A phenylalanine, set in a loop just after a glycine, is the most distinctive residue of the site considered here. It belongs to the AbiEi antitoxin C-terminal domain-containing protein from the Microgenomates group, the target of a helical minibinder of 88 residues.

Target sequence, possibly one domain of the protein: MESYSSTDIIKAFKEKNISLFSLLDFGRLFNIGNQNTLYKKIQRLEKKGIVKKLIKGKYLFILNRVNDFSIGNFLFRPSYISLESALSFYGIITGFPYKITSLTTKKSREFMIGQKEYTYSHIDQDLFWGYEKKEDFLLAEKEKALLDLLYFQTKGLRSLDWDELDLKEIDKKKLIYYGKKFNSSKMLKILQELNYDY

Starting binder: MSEEYRQIYEKAQRFGRKFLAIAEKQLEKLAHSPEEERQAFVAEVKRELERIMRNKFRRYFADSPEERDYYVRRFEEEFGLDLSGDDQ

Folding the sequences together gives this model.
């Protein structure tokens, strides 16, 4: 079994541009099958401040740049960034993202990492679409992010301040087309009201 | 039309003021954090607001570069920002 130094590990992470990794990914990348050796290597890197544990079995290599959306999509899958986080990213609503909001087809959950909250709200598989890959995370398209939020509003789970919406970013025809796929009369009524406001 | 552009700009001002007000509340939660962490947060807030507003002004005034330049300069002065950068 070949032993990798901390310097070798840093070089590999930088060369492969790895910011986020699981314990299993680490073992595969460095050919470490022995569990005790694997944990000792990780523990040493954590002690040196080279990696940071995010949650059980998932780590950040702190010498590469990473954004909060990448962390959000990494911590729990399947998921994509949507709702307030996506809308804020696009400038459609006002706010610096305090929480990182994602949708998942699995049971809803949340993680606190430092001062950042990562939330995953359940949606049906039929509605798990309308996102794009951006570098290393999945982000809802502008229209889908708005529809996702409106959908949760129809269920009484979210609220939306209409005065804060910058709808100049939104393609209204695409919004209506996507909106019909939610199969919700409450959704269609809300979309009609948006058209009258603009 | 001057009045239409003025109303668009006023909406942008409200966006910027609210964005920074929210950021200030978040900064209060970092009151006991190292100064380096607090300064990194402030820099991130500035970069994000600049990115968003570059896109908004480009779109709002797509048909009128002269009005865009005028209002961009006004916004930069009010908020202490630099909107001349590339927002790729």
């Amino acid at each position: 079994m070949e032993s990798y130094s901390s310097t070798d590990i840093i070089k590999a992470f930088k060369e492969k541009n790895i910011s986020l990794f699981s314990l299993l990914d680490f073992g595969r990348l460095f050919n470490i099958g022995n569990q005790n050796t694997l944990y000792k290597k990780i523990q040493r890197l954590e002690k040196k401040g080279i990696v940071k544990k995010l949650i059980k079995g998932k780590y950040l290599f702190i010498l590469n740049r990473v954004n909060d959306f990448s962390i959000g999509n990494f911590l729990f899958r399947p998921s994509y960034i949507s709702l307030e986080s996506a809308l804020s990213f696009y400038g459609i609503i006002t706010g610096f993202p305090y929480k990182i909001t994602s949708l998942t087809t699995k049971k809803s959950r949340e993680f606190m990492i430092g001062q950042k909250e990562y939330t995953y709200s359940h949606i049906d598989q039929d509605l798990f679409w309308g996102y794009e890959k951006k570098e290393d995370f999945l982000l809802a398209e502008k229209e889908k992010a708005l529809l996702d939020l409106l959908y949760f509003q129809t269920k009484g789970l979210r609220s939306l301040d209409w005065d804060e919406l910058d709808l100049k970013e939104i393609d209204k025809k695409k919004l209506i087309y996507y909106g019909k796929k939610f199969n919700s009369s409450k959704m269609l009524k809300i979309l009609q009201e948006l058209n009258y406001d603009y | 039309m001057s009045e239409e552009y003025r109303q668009i700009y006023e909406k942008a001002q409200r966006f910027g003021r609210k964005f920074l007000a929210i950021a200030e509340k978040q900064l209060e939660k970092l009151a006991h954090s190292p100064e380096e962490e607090r300064q990194a947060f402030v820099a991130e807030v500035k970069r994000e607001l600049e990115r968003i507003m570059r896109n908004k002004f480009r779109r709002y005034f797509a048909d009128s570069p002269e009005e865009r330049d005028y209002y961009v300069r006004r916004f930069e002065e009010e908020f202490g920002l630099d909107l001349s950068g590339d927002d790729q």

All structures and effects described here come from computation, not from experiment. Each candidate carries mutations in the binder and is compared with the reference, the best design so far. The first reference is the starting binder, which cannot be placed on the target with confidence.

## Candidate 1: F15N/F41Y

The likely effect of F15N/F41Y is that predicted binding gets weaker. Helix 1 trades an aromatic ring for a small amide, and a ring in helix 2 gains a hydroxyl. Neither design docks reliably, so contacts cannot explain the decline.

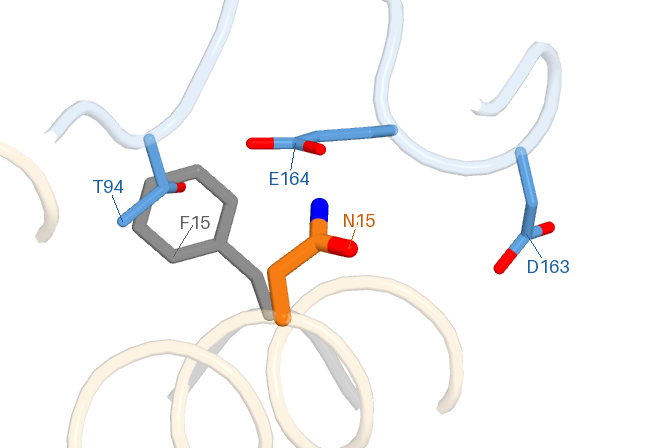
F15N near target T94, D163 and E164, with the old binder laid onto the new pose, the old side chain in gray, the new in orange and target residues in blue. The close-ups each come from a single predicted structure, whose polar contacts are dashed; only those that persist from model to model count as bonds in the text.

## Candidate 2: F19L/K29Y

With F19L/K29Y, modelled binding goes down. Helix 1 loses a ring at one position and exchanges a positive charge for a ring at another. The placement remains uncertain, and the two effects cannot be separated.

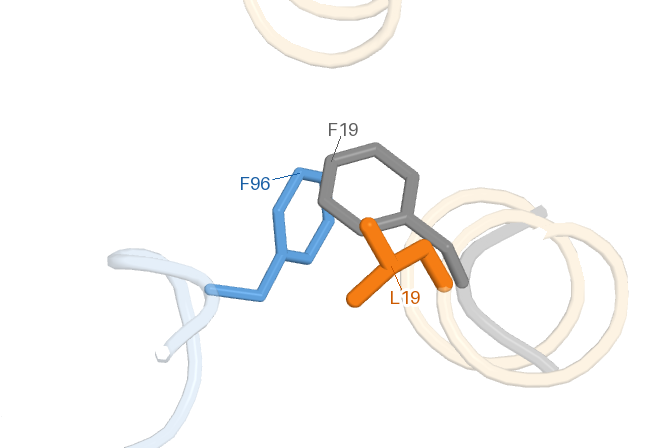
F19L beside target F96, with the old binder superimposed on the new pose.

## Candidate 3: F15Y/K56Q

For F15Y/K56Q, the predicted direction of binding is downward. Position 15 keeps its ring but gains a hydroxyl, while position 56 in helix 2 loses its charge. No dependable complex emerges to show which change matters.

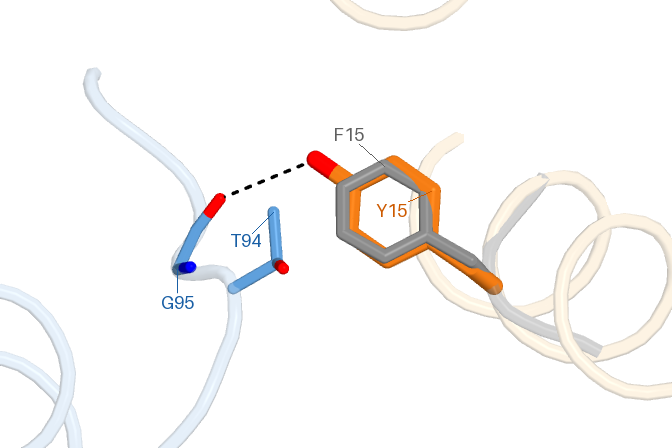
F15Y near target T94 and G95, with the old binder laid onto the new pose.

## Candidate 4: Q26R

The prediction for Q26R is that binding is down. A neutral amide in helix 1 becomes a longer, positively charged side chain, but without a settled pose the reason stays open.

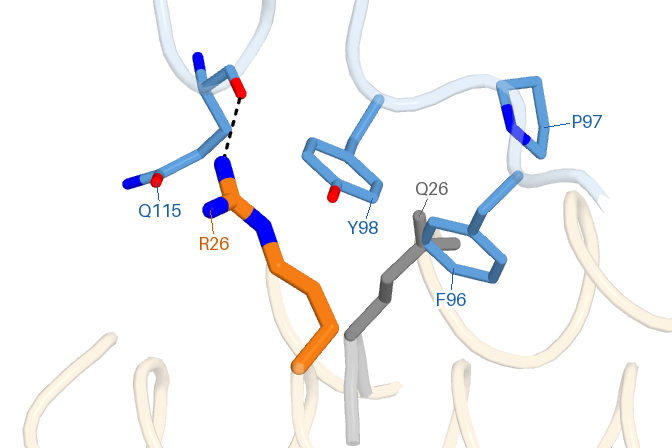
Q26R with target F96, P97, Y98 and Q115.

## Candidate 5: F41I/R59P

The expected effect of F41I/R59P is weaker binding. Both mutations fall in helix 2. Proline lacks the backbone NH that helical hydrogen bonding uses, so it may disturb the helix, although it is not tested alone. The starting binder remains the reference.

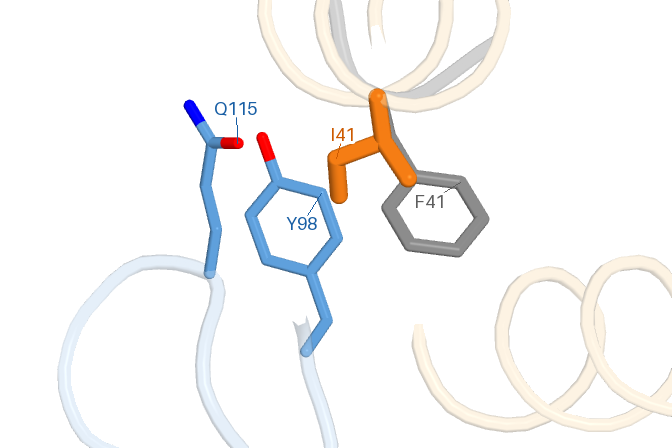
F41I near target Y98 and Q115, with the old binder superimposed on the new pose.

## Candidate 6: I22S

What happens with I22S is that predicted binding goes up. The binder now takes a well-defined position, with S22 of helix 1 resting against target G95 and F96 and forming a hydrogen bond to the backbone of F96.

Glycine leaves the main chain of a loop accessible. A small hydroxyl-bearing residue can plausibly approach and bond to it, where branched, nonpolar isoleucine would hold the helix away. I22S is carried forward.

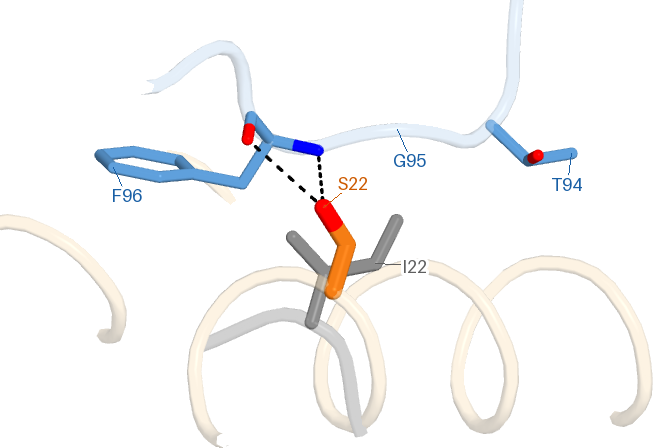
I22S with target T94, G95 and F96.

## Candidate 7: K56N

For K56N, computed binding shows no clear movement in either direction. In the reference, K56 of helix 2 lies against target G91, hydrogen-bonds to its backbone and forms a salt bridge with target D166. The shorter asparagine makes no lasting contact. The binder also adopts a different pose, which may offset the loss. The reference keeps K56.

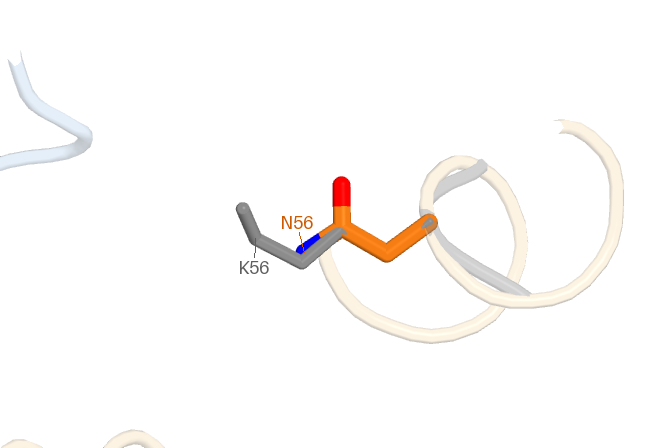
K56N with the old binder laid onto the new pose and no target residue close enough to draw.

## Candidate 8: K18I/K56Q

The call for K18I/K56Q is that predicted binding is sharply down. In the reference, K18 of helix 1 touches target T94 and pairs with target E164, while K56 pairs with target D166. With both lysines replaced, the binder no longer docks reliably. Losing two charge pairs with this acidic stretch is a plausible cause, but neither mutation can be blamed alone.

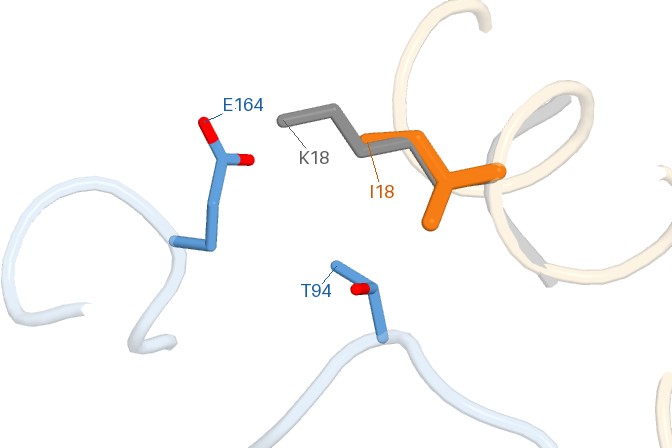
K18I near target T94 and E164, with the variant laid onto the earlier design's pose.

## Candidate 9: R59H

The likely effect of R59H is that modelled binding gets stronger. Arginine at this helix 2 position forms a salt bridge with target E169, whereas histidine stays against E169 without one. Elsewhere, binder F15 gains a backbone hydrogen bond with target T94.

The more compact side chain may let the binder settle better against the loop, a benefit that could outweigh a surface salt bridge. R59H joins the reference.

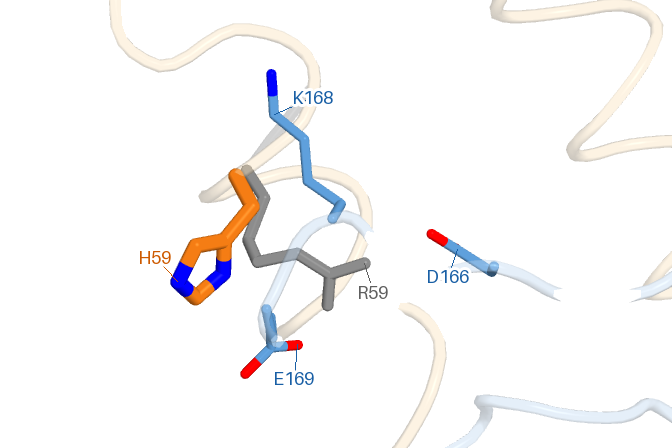
R59H with target D166, K168 and E169.

## Candidate 10: F41M

With F41M, predicted binding goes up. F41 in helix 2 leans on target F96, while the methionine has no persistent target contact in this model. Binder E48 also loses its contact with F96.

These losses do not explain the gain, though a flexible hydrophobic chain may fit more easily than a rigid ring. F41M is kept.

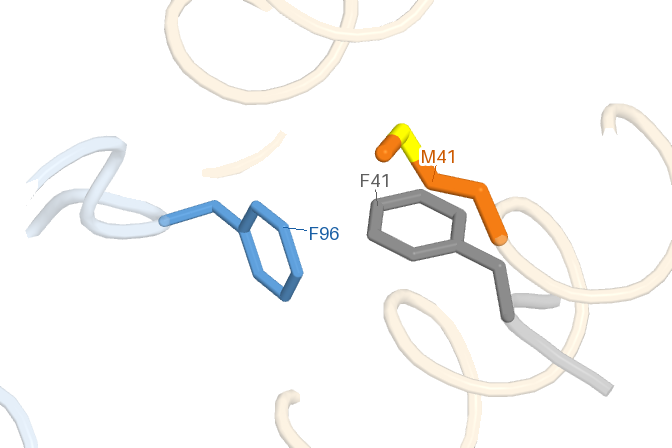
F41M beside target F96.

## Candidate 11: G16A

For G16A, predicted binding moves neither up nor down to any clear extent. Alanine generally suits a helix better than glycine, but neither residue engages the target from this position in helix 1. Binder L30 loses contact with target Q115 at no evident cost. The reference is unchanged.

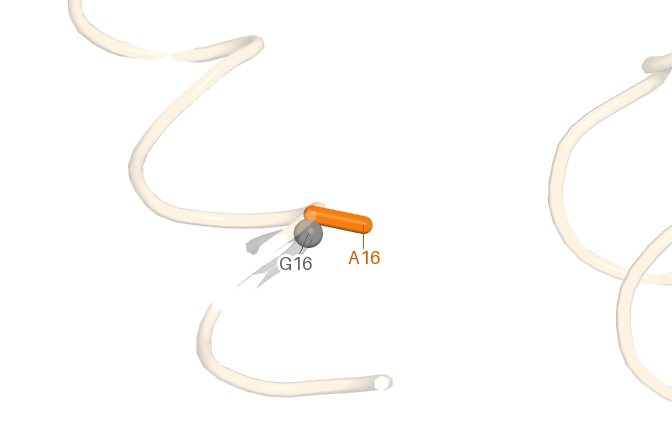
G16A, with no target residue near enough to draw.

## Candidate 12: F19S

The prediction for F19S is that binding is down. F19 in helix 1 covers target G95 and F96 and makes a backbone hydrogen bond with target T94. Serine retains only the F96 contact.

The surroundings rearrange too: binder Q26, E48 and L49 gain contacts with target F96, while A23 and E44 lose theirs and F15 loses its hydrogen bond to target T94. The large ring probably seats the helix on the loop in a way that the new contacts cannot replace.

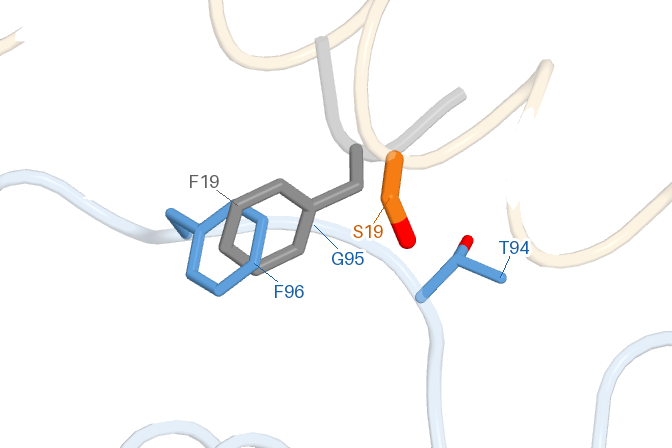
F19S with target T94, G95 and F96.

## Candidate 13: H32D

The expected effect of H32D is that binding gets neither appreciably stronger nor weaker. The position lies in a binder loop, and neither side chain holds on to the target, which fits the indifference to a new negative charge. H32 stays.

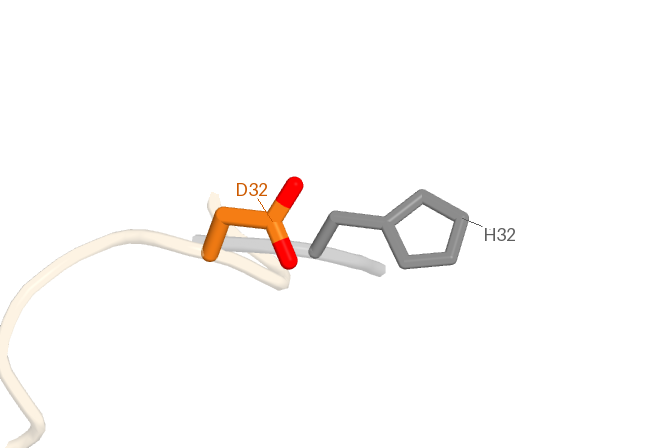
H32D, with no target residue close enough to show.

## Candidate 14: N55Y

What happens with N55Y is that computed binding falls steeply. N55 in helix 2 hydrogen-bonds to target E169. Tyrosine lies against E169 without that bond and instead touches and hydrogen-bonds to target K142, while binder F15 loses contact with target I93. The bulky ring seems to sacrifice a well-matched polar interaction and disturb the fit of helix 1 as well.

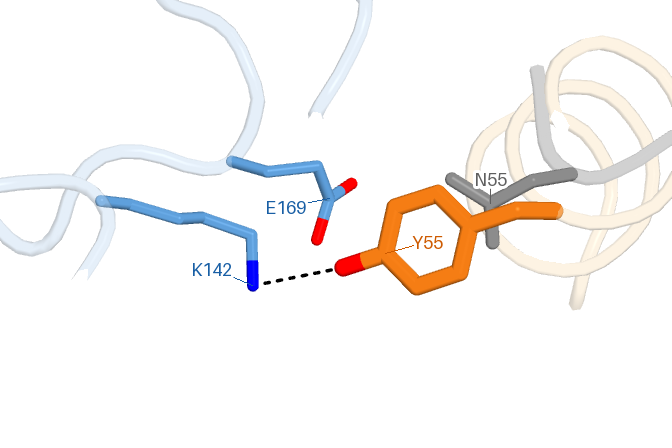
N55Y with target K142 and E169.

## Candidate 15: F15L

For F15L, the predicted direction of binding is strongly downward. F15 in helix 1 spans target G91, I93 and T94, whereas leucine reaches only T94. The backbone hydrogen bonds linking binder positions 15 and 19 to T94 both disappear. Hydrophobicity alone appears insufficient here, and the broad, flat ring probably holds the loop in register for those bonds.

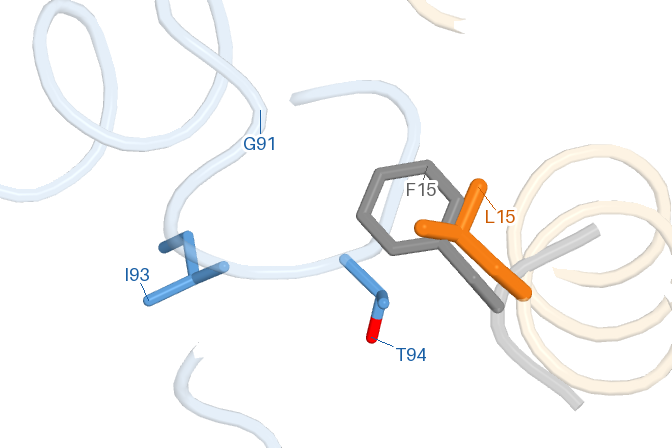
F15L with target G91, I93 and T94.

## Candidate 16: K29Q

The call for K29Q is that modelled binding is essentially flat. K29 in helix 1 only grazes target Y98 and Q115, and glutamine makes no sustained contact. Binder Q26 gains a hydrogen bond to the backbone of target F96 without evident benefit, and the mutation is not kept.

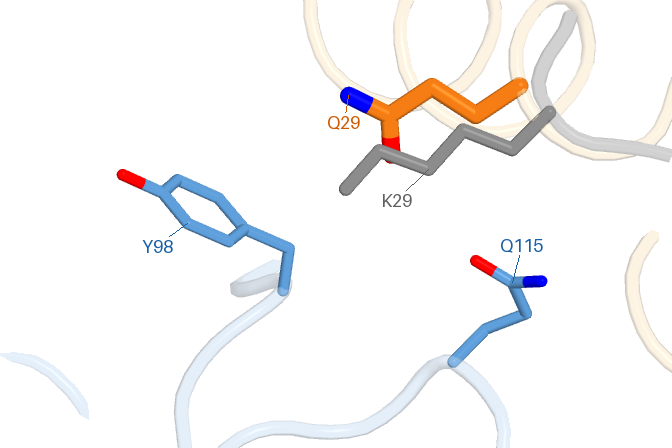
K29Q with target Y98 and Q115.

## Candidate 17: A12L/G16A

The likely effect of A12L/G16A is that predicted binding gets stronger. Neither helix 1 position makes a stable target contact before or after, so any benefit is presumably indirect, perhaps through a firmer helix or better internal packing. G16A alone makes little difference to the same reference, which points to L12, either by itself or together with A16. Both mutations are kept.

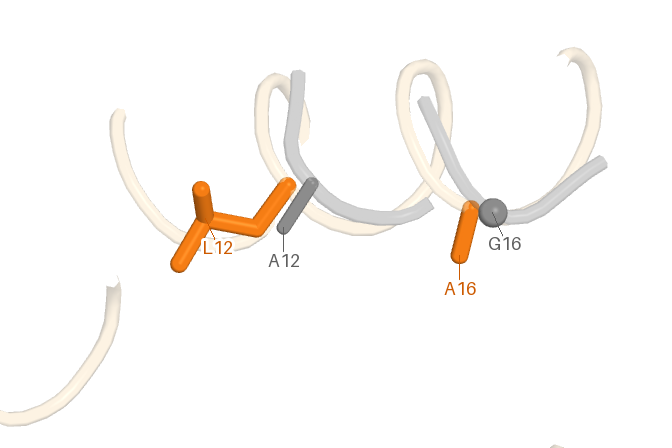
A12L/G16A, with no target residue near enough to draw.

## The resulting interface

The best design overall is candidate 17, which carries A12L/G16A/I22S/F41M/R59H. It is predicted to bind far better than the starting binder, through a confidently modelled interface.

Final binder: MSEEYRQIYEKLQRFARKFLASAEKQLEKLAHSPEEERQAMVAEVKRELERIMRNKFRHYFADSPEERDYYVRRFEEEFGLDLSGDDQ

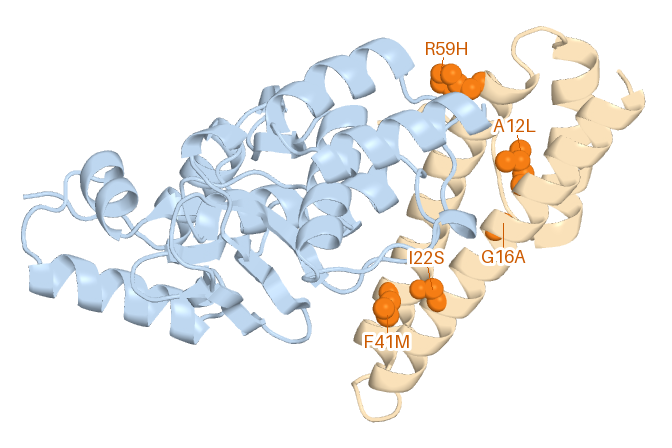
The whole final complex, with the target in pale blue, the binder in pale orange and side chains that differ from the start as orange spheres.

The predictions favor a binder that fits closely around the target loop from G91 to F96. On helix 1, this means phenylalanines at 15 and 19 to lie across the loop, and a small hydrogen-bonding serine at 22 to meet its backbone. Binder A23, E44 and V45 help surround target F96, as does the flexible M41, which touches it in the final model. Binder Q26 and L30 extend the contact to target Y98 and Q115, while L12 and A16 may support the helix without touching the target.

On helix 2, the predictions favor compact polar residues opposite target E169, namely asparagine at 55 and histidine at 59. Binder K56 and Y60 engage target D166, and R51 bonds to the backbone of target F89, although positions 51 and 60 are not tested by mutation. The changes to avoid, by these predictions, are shrinking the rings at 15 or 19, placing bulk at 22 or 55, and removing the lysines at 18 and 56 together.